User: How can a small helical protein hold on to a surface where greasy side chains lie among charged ones, so that covering the first means accommodating the second? The target is a nucleoside diphosphate kinase regulator from Sphingomonadales, and the binder has 65 residues.

Target: MPSATQKAATRKPVIHISESDYDRIADLALRMERNSPDLAQQVLSEIDRARVHPDAKLPGNVVRIGSEVEFLDESSDTRRRVRLVMPFKADIAAGRISVMTSVGAGLIGLSEGQEINWPCPDGRPRVLRILAVVQSPEDEAAA

Starting binder: SEEDMLMDLWVAAMYGTVEKLKEFEKEKFTPKQKKVLKEMIEAKEKGASLEELQKLFEKFMKAGQ

A model of the two together, with the target as the first chain:
């Protein structure tokens, strides 16, 4: 399978996702199918590889939609902090990145301490390491 | 729901046709949002990149806050 991009690296880490996140991403992909069927199928294929958990059972250190994530981009040796959101809530200037971007797709479902080789369009994989995950209050309450 | 409509709007803005995006002009948005929606339609008609369209969508969402 691979991802809104992910790929050889995603075959190694176990990706865990809540039922609600799975449903939201799948629903978005289905809405895309009429006009972008190849992209929609790529998204569906990626989330179908995930282990889906009831919302209450997903560990608190797993990246989910709404999580604030600090990560290390190994290729640039830089640290960043972002919040993972649905695309309609994205605001790069505010540090909110869409789950539909290459970076966002590579982060969802990972846990603190995990790494992933992230394929890029230029052919250079990046290594992302999760340093910290902070869940949003809504995710903690909505379980 | 509102989330459903926002998902449809985002998909229309990024990957849909100009005609599909124009259908959202009938929705009840704030006056600032309506202005940005017209900007998105115009940008899409001019062949704006996905990056430009996403920036306009972010502006649209801020206009509703």
């Amino acid at each position: 399978m691979p991802s809104a991009t992910q790929k050889a690296a995603t075959r190694k880490p176990v990706i865990h996702i809540s039922e609600s996140d799975y449903d939201r991403i799948a629903d978005l992909a289905l809405r895309m199918e009429r006009n972008s069927p190849d992209l929609a199928q790529q998204v569906l294929s990626e989330i179908d590889r995930a282990r889906v958990h009831p919302d209450a059972k997903l560990p608190g250190n797993v990246v989910r939609i709404g999580s604030e994530v600090e990560f290390l981009d190994e290729s640039s040796d830089t640290r960043r902090r972002v919040r993972l959101v649905m695309p309609f809530k994205a605001d790069i200037a505010a540090g909110r990145i869409s789950v539909m971007t290459s970076v966002g797709a590579g982060l969802i479902g990972l846990s603190e301490g995990q790494e992933i080789n992230w394929p890029c369009p230029d052919g250079r994989p990046r290594v992302l390491r999760i340093l910290a995950v902070v869940q949003s209050p809504e995710d903690e309450a909505a379980a | 729901s509102e989330e459903d409509m926002l998902m449809d709007l985002w998909v229309a803005a990024m990957y849909g046709t100009v005609e599909k995006l124009k259908e959202f002009e009938k929705e009840k948005f704030t006056p600032k949002q309506k202005k940005v929606l017209k900007e998105m339609i115009e940008a899409k008609e001019k062949g704006a990149s996905l990056e430009e369209l996403q920036k306009l969508f972010e502006k649209f969402m801020k206009a509703g806050q």

Model: The site mixes nonpolar L28, M32, P87 and F88 with charged D27, R31 and D91, and the binder meets it with helices 1 and 4. Every structure and binding effect here comes from computational prediction, not measurement. Each trial is compared with the incumbent, the best design so far.

User: Binder W10, in helix 1, rests against target L28, P87 and M100. Is W10->D a gain-of-affinity substitution?

Model: No, predicted affinity falls sharply, and no reliable complex emerges. A small charged group probably cannot replace a broad ring against nonpolar neighbours.

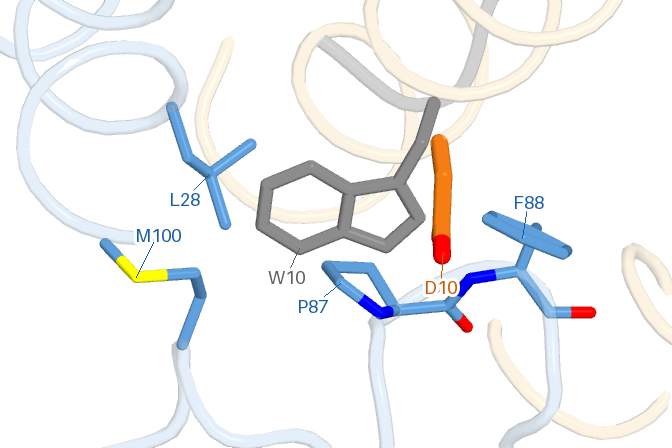
W10->D near target L28, P87, F88 and M100, with the old side chain gray, the new one orange and target residues blue. The close-ups each come from a single predicted structure, whose polar contacts are dashed; the text follows the consensus of the predictions, so the two can differ.

User: Binder M7 touches target L28, R31 and F88. E58, in helix 4, touches target A90 and the like-charged D91 and hydrogen-bonds to the I92 backbone. How does M7->W/E58->R affect recognition?

Model: Predicted recognition suffers badly, leaving the binder's placement uncertain. Tryptophan may crowd the site, or arginine may disrupt the backbone bond, but their effects cannot be separated.

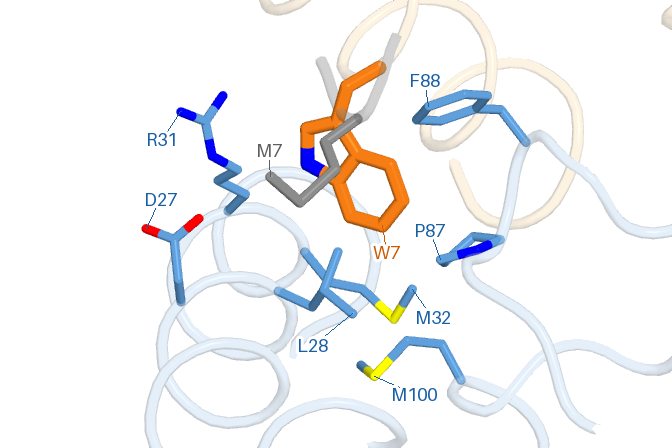
M7->W amid target L28, R31 and F88.

User: Back at the tryptophan beside target L28, P87 and M100, can W10->Y out-bind the incumbent?

Model: No, it is predicted to fall short. Tyrosine keeps P87 and M100, and binder Y15 now reaches M100 too, but L28 is lost. The smaller ring apparently cannot span the patch.

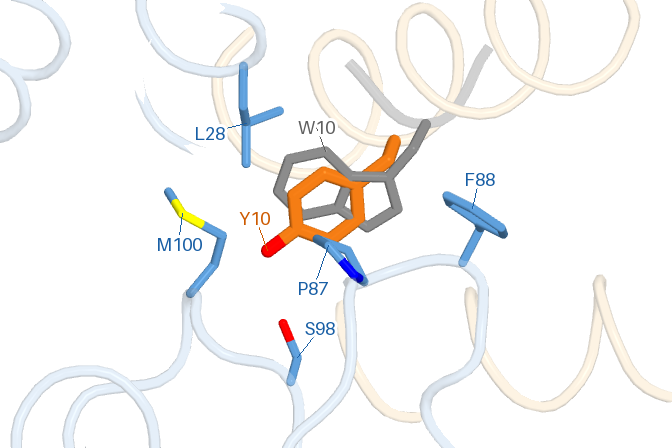
W10->Y with target L28, P87 and M100.

User: Binder D8, in helix 1, forms a salt bridge with target R31, while E58 lies along A90, D91 and I92. Is D8->W/E58->H a gain of affinity?

Model: No, the prediction is a large loss, with no dependable binding arrangement. Removing the charge partner of R31 is a plausible cause, though histidine could contribute.

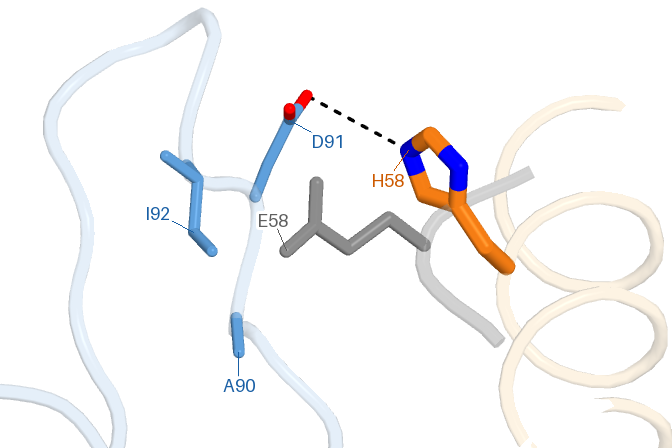
E58->H beside target A90, D91 and I92.

User: What happens to recognition with D8->Q/M61->L? D8 pairs with target R31, and binder M61, in helix 4, only grazes F88.

Model: It suffers heavily in the model, which cannot place the binder with confidence. Glutamine can hydrogen-bond but lacks the charge for a salt bridge. That may explain it, although leucine is not tested alone.

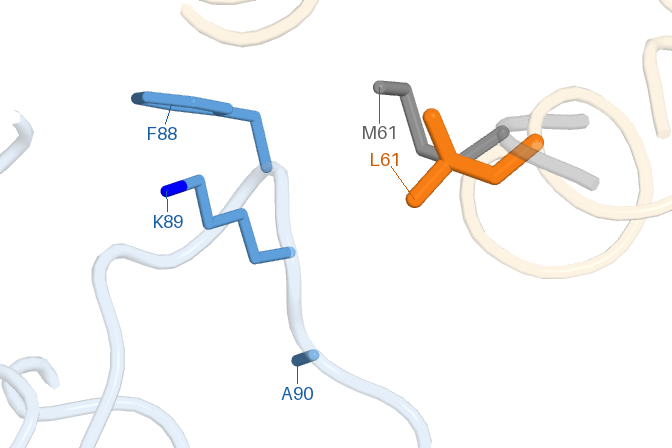
M61->L near target F88, K89 and A90.

User: Binder K20, in helix 2, has no consistent target contact. Can K20->Q out-bind the incumbent?

Model: Yes, by a wide predicted margin, and it becomes the incumbent. Q20 hydrogen-bonds to target N35, while binder K62 loses its close packing against D91. The new bond probably helps, as may removing a positive charge near target R34.

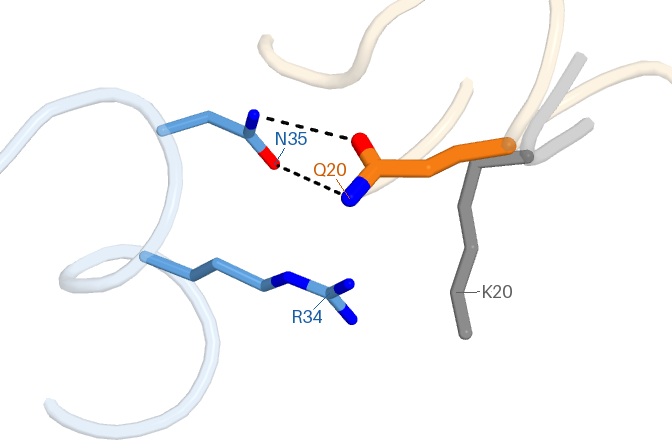
K20->Q beside target R34 and N35.

User: Binder L6, in helix 1, leans on target F88. Does L6->Y gain affinity?

Model: No, predicted affinity is about the same, so leucine stays. Tyrosine also touches F88, and its extra bulk seems to find nothing more to do.

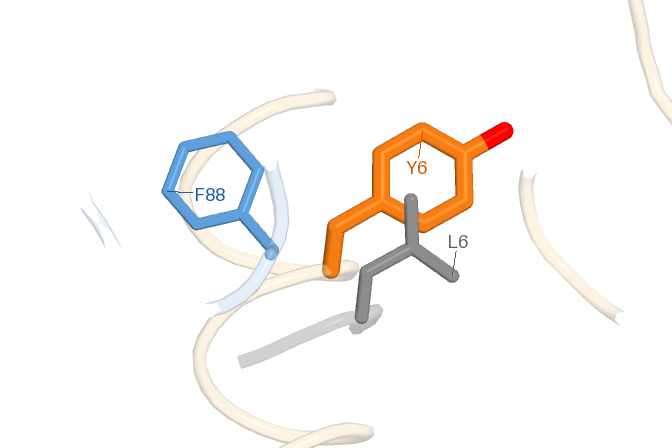
L6->Y next to target F88.

User: In helix 1, M7 contacts target L28, R31 and F88, and V11 contacts R31 and M32. Help me understand how M7->K/V11->A affects recognition.

Model: It looks essentially the same in the prediction, and the pair is not kept. K7 retains methionine's neighbours and forms a salt bridge with target D27, but brings its charge near R31. A11 keeps R31 and loses M32. Elsewhere, binder W10 reaches M32 and M61 settles against F88, while L6 leaves F88 and D4 no longer sits near the like-charged D27. Gains and losses may cancel.

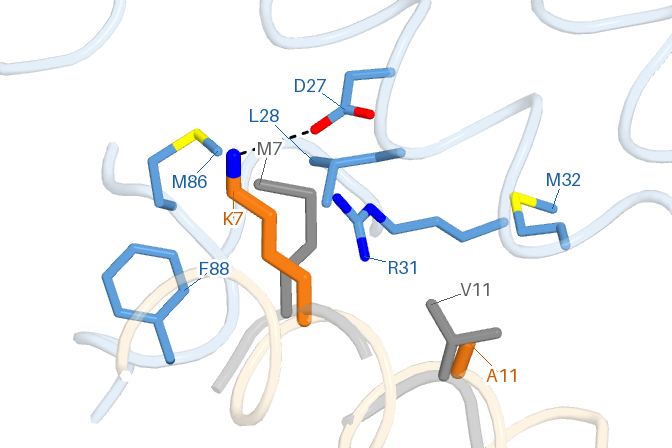
M7->K/V11->A among target D27, L28, R31, M32 and F88.

User: In the incumbent, E58 touches target A90 and lies close to negatively charged D91. Can E58->D bind better?

Model: No, its predicted binding is weaker. Aspartate only brushes A90. Since the charge is unchanged, the lost reach is the likely cause.

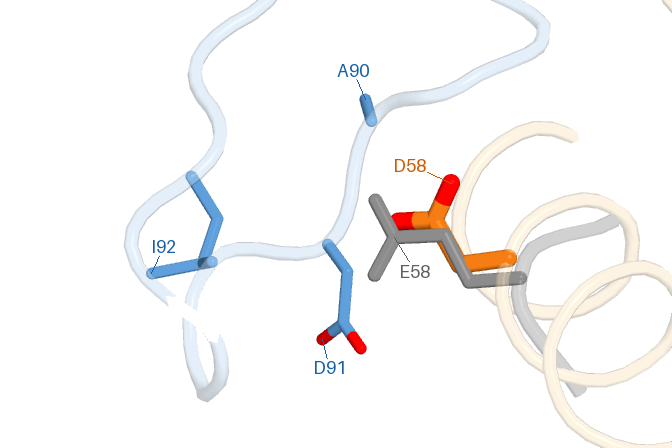
E58->D beside target A90, D91 and I92.

User: Is W10->L a gain of affinity, given the tryptophan's contacts with target L28, P87 and M100?

Model: No, computed affinity drops steeply and the binder has no settled position. Being hydrophobic is apparently not enough, as leucine offers much less surface.

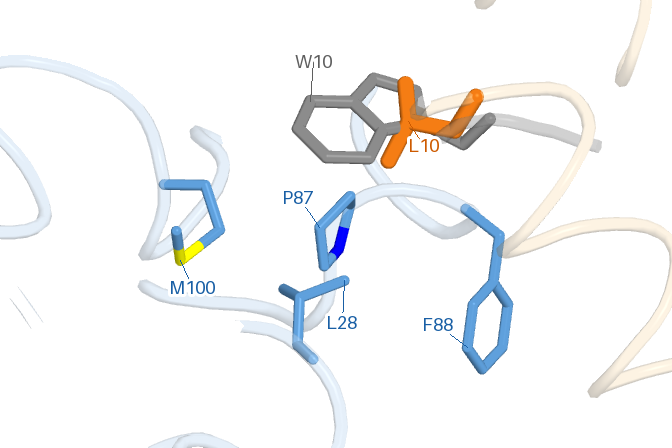
W10->L facing target L28, P87, F88 and M100.

User: Binder Q20 hydrogen-bonds to target N35. What does Q20->E do to recognition?

Model: Predicted recognition hardly changes, and glutamine stays. Glutamate trades the N35 bond for a salt bridge with target R34. Either partner seems to serve, which fits both residues doing better than lysine.

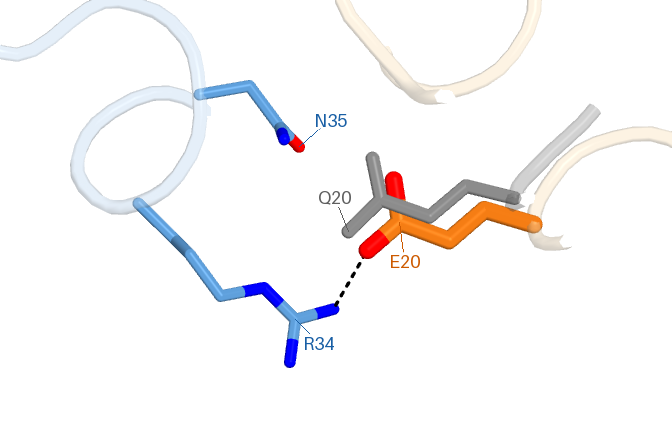
Q20->E with target R34 and N35.

User: Can W10->V, at the position covering target L28, P87 and M100, out-bind the incumbent?

Model: No, it falls far short in the prediction and yields no trustworthy complex. Valine is short and less suited to helices. Taken together, the substitutions here suggest a need for a large aromatic face.

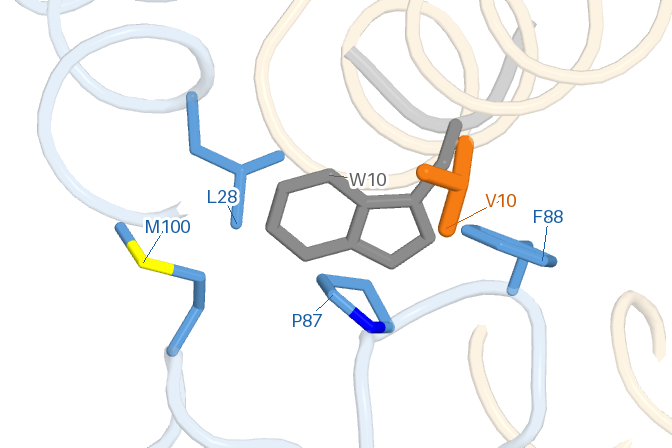
W10->V near target L28, P87, F88 and M100.

User: Is L6->A, at the leucine touching target F88, a gain-of-affinity mutation?

Model: No, modelled affinity is roughly unchanged, and the incumbent stands. Even alanine touches F88. With tyrosine also tolerated, size seems to matter little here.

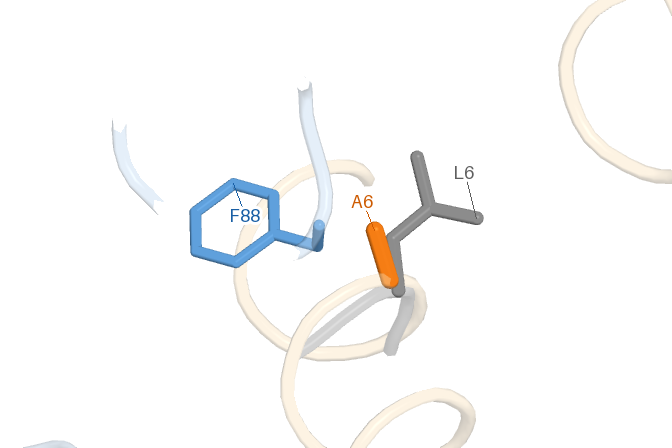
L6->A next to target F88.

User: Binder E3, early in helix 1, touches target F88, and D8 pairs with R31. How is recognition affected by E3->M/D8->F?

Model: It is predicted to deteriorate greatly, with no convincing docked arrangement. Both mutations remove a negative charge. Losing D8 again looks suspicious, but E3 may matter too.

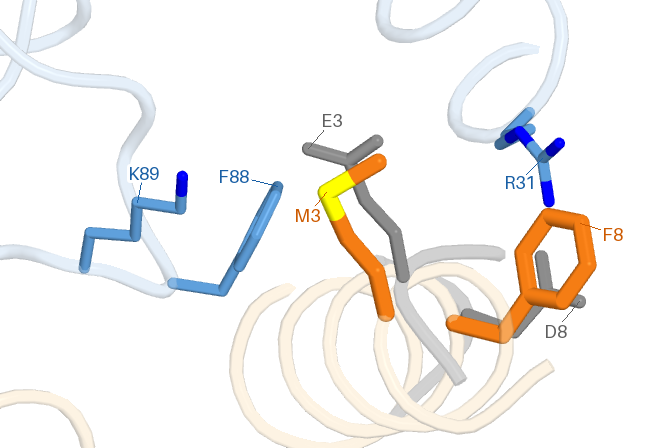
E3->M/D8->F laid onto the earlier design's pose, with target R31, F88 and K89.

User: With L6 against target F88 and D8 bridging to R31, can L6->Y/D8->Q beat the incumbent?

Model: No, predicted binding is far weaker and the pose is unresolved. Because L6->Y alone is neutral on this same incumbent, the loss points to D8->Q, and probably to the missing salt bridge.

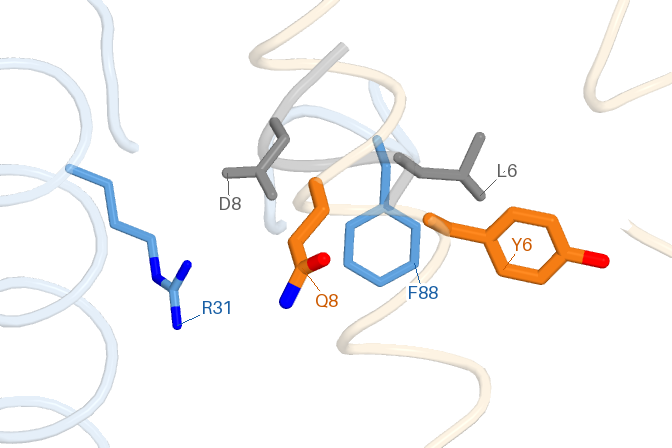
L6->Y/D8->Q with target R31 and F88.

User: Binder Y15, in helix 1, lies against target M32, S36 and L39, and L6 against F88. Does L6->V/Y15->S raise affinity?

Model: No, it greatly lowers predicted affinity, and no clear complex forms. Given the tolerance at position 6, the likelier cause is serine leaving the M32 area uncovered, though valine is not tested separately.

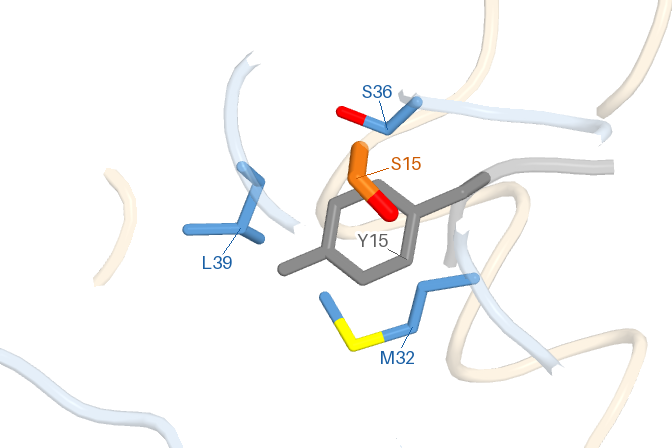
Y15->S near target M32, S36 and L39.

User: Y15 contacts target M32, S36 and L39, while binder F57, in helix 4, contacts F88. What is the effect of Y15->M/F57->M on recognition?

Model: Predicted recognition improves, making this the incumbent. M15 touches M32 and N35, giving up S36 and L39, and M57 keeps F88. Binder W10 and M61 also gain contact with F88, and Q54 hydrogen-bonds to the target's P87 backbone. Flexible methionines may let the helices seat more snugly, but neither mutation can be credited alone.

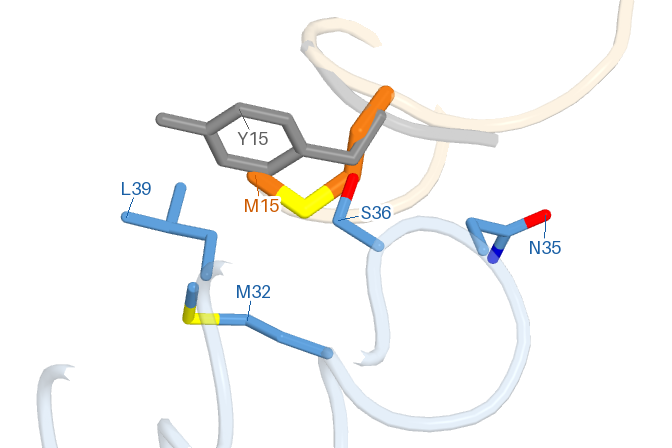
Y15->M among target M32, N35, S36 and L39.

User: Binder E3 now forms a salt bridge with target R24 as well as touching F88, and Q20 bonds to N35. Can E3->Q/Q20->T out-bind the incumbent?

Model: No, it is predicted to trail far behind, without a credible pose. Glutamine removes the charge facing R24, and threonine may be too short to reach N35. Either or both could be responsible.

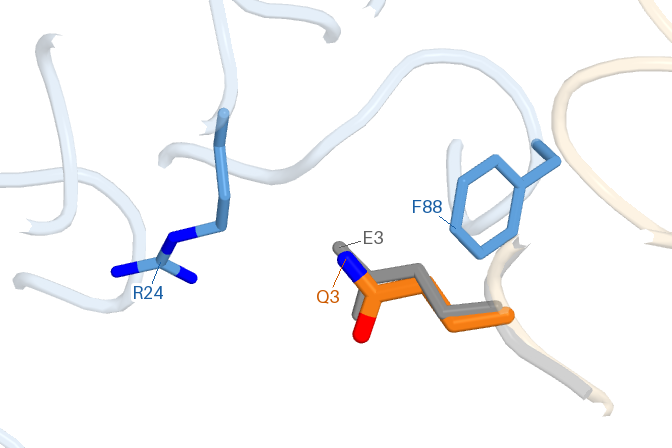
E3->Q beside target R24 and F88.

User: L6 touches target F88, and E58 touches A90 and D91. Is L6->R/E58->D a gain of affinity?

Model: No, the computed loss is large and the binder's position is uncertain. E58->D alone hurts the earlier incumbent, and a positive charge beside F88 may add to the damage.

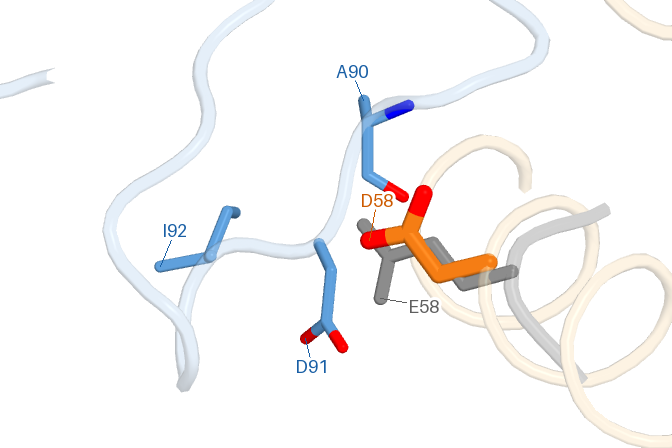
E58->D near target A90, D91 and I92.

User: Which design is best overall?

Model: The one carrying Y15->M/K20->Q/F57->M. It is predicted to bind far better than the start, with a confidently modelled interface.

Final binder: SEEDMLMDLWVAAMMGTVEQLKEFEKEKFTPKQKKVLKEMIEAKEKGASLEELQKLMEKFMKAGQ

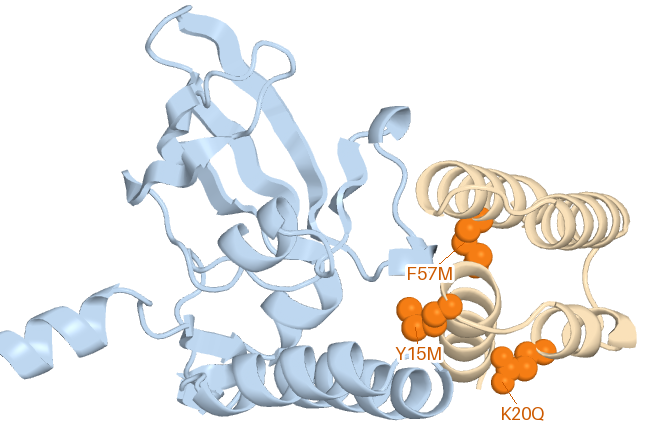
The final complex, with the target pale blue, the binder pale orange and side chains that differ from the start as orange spheres.

User: So what does this target want from a binder?

Model: The predictions favor a nonpolar centre bordered by well-matched polar groups. Binder position 10 wants tryptophan over target L28, P87 and F88. M7 and V11 cover the L28, R31 and M32 area, though lysine and alanine together are tolerated. Methionines at 15 and 57, facing M32 and F88, are favored as a pair, while position 6 accepts alanine, leucine or tyrosine.

Around that centre, the predictions favor aspartate at 8, joining binder D4 in pairing with target R31, and glutamine or glutamate at 20 for N35 or R34. Glutamate at 58 reaches A90 better than aspartate does. Binder E3 with target R24, Q54 with the P87 backbone and K62 with D91 complete the modelled interface, although none is tested alone.

They argue against shrinking W10, neutralising D8, shortening E58 or returning lysine to position 20. On the weaker evidence of paired mutations, they also discourage serine at 15 and removing the charge at 3.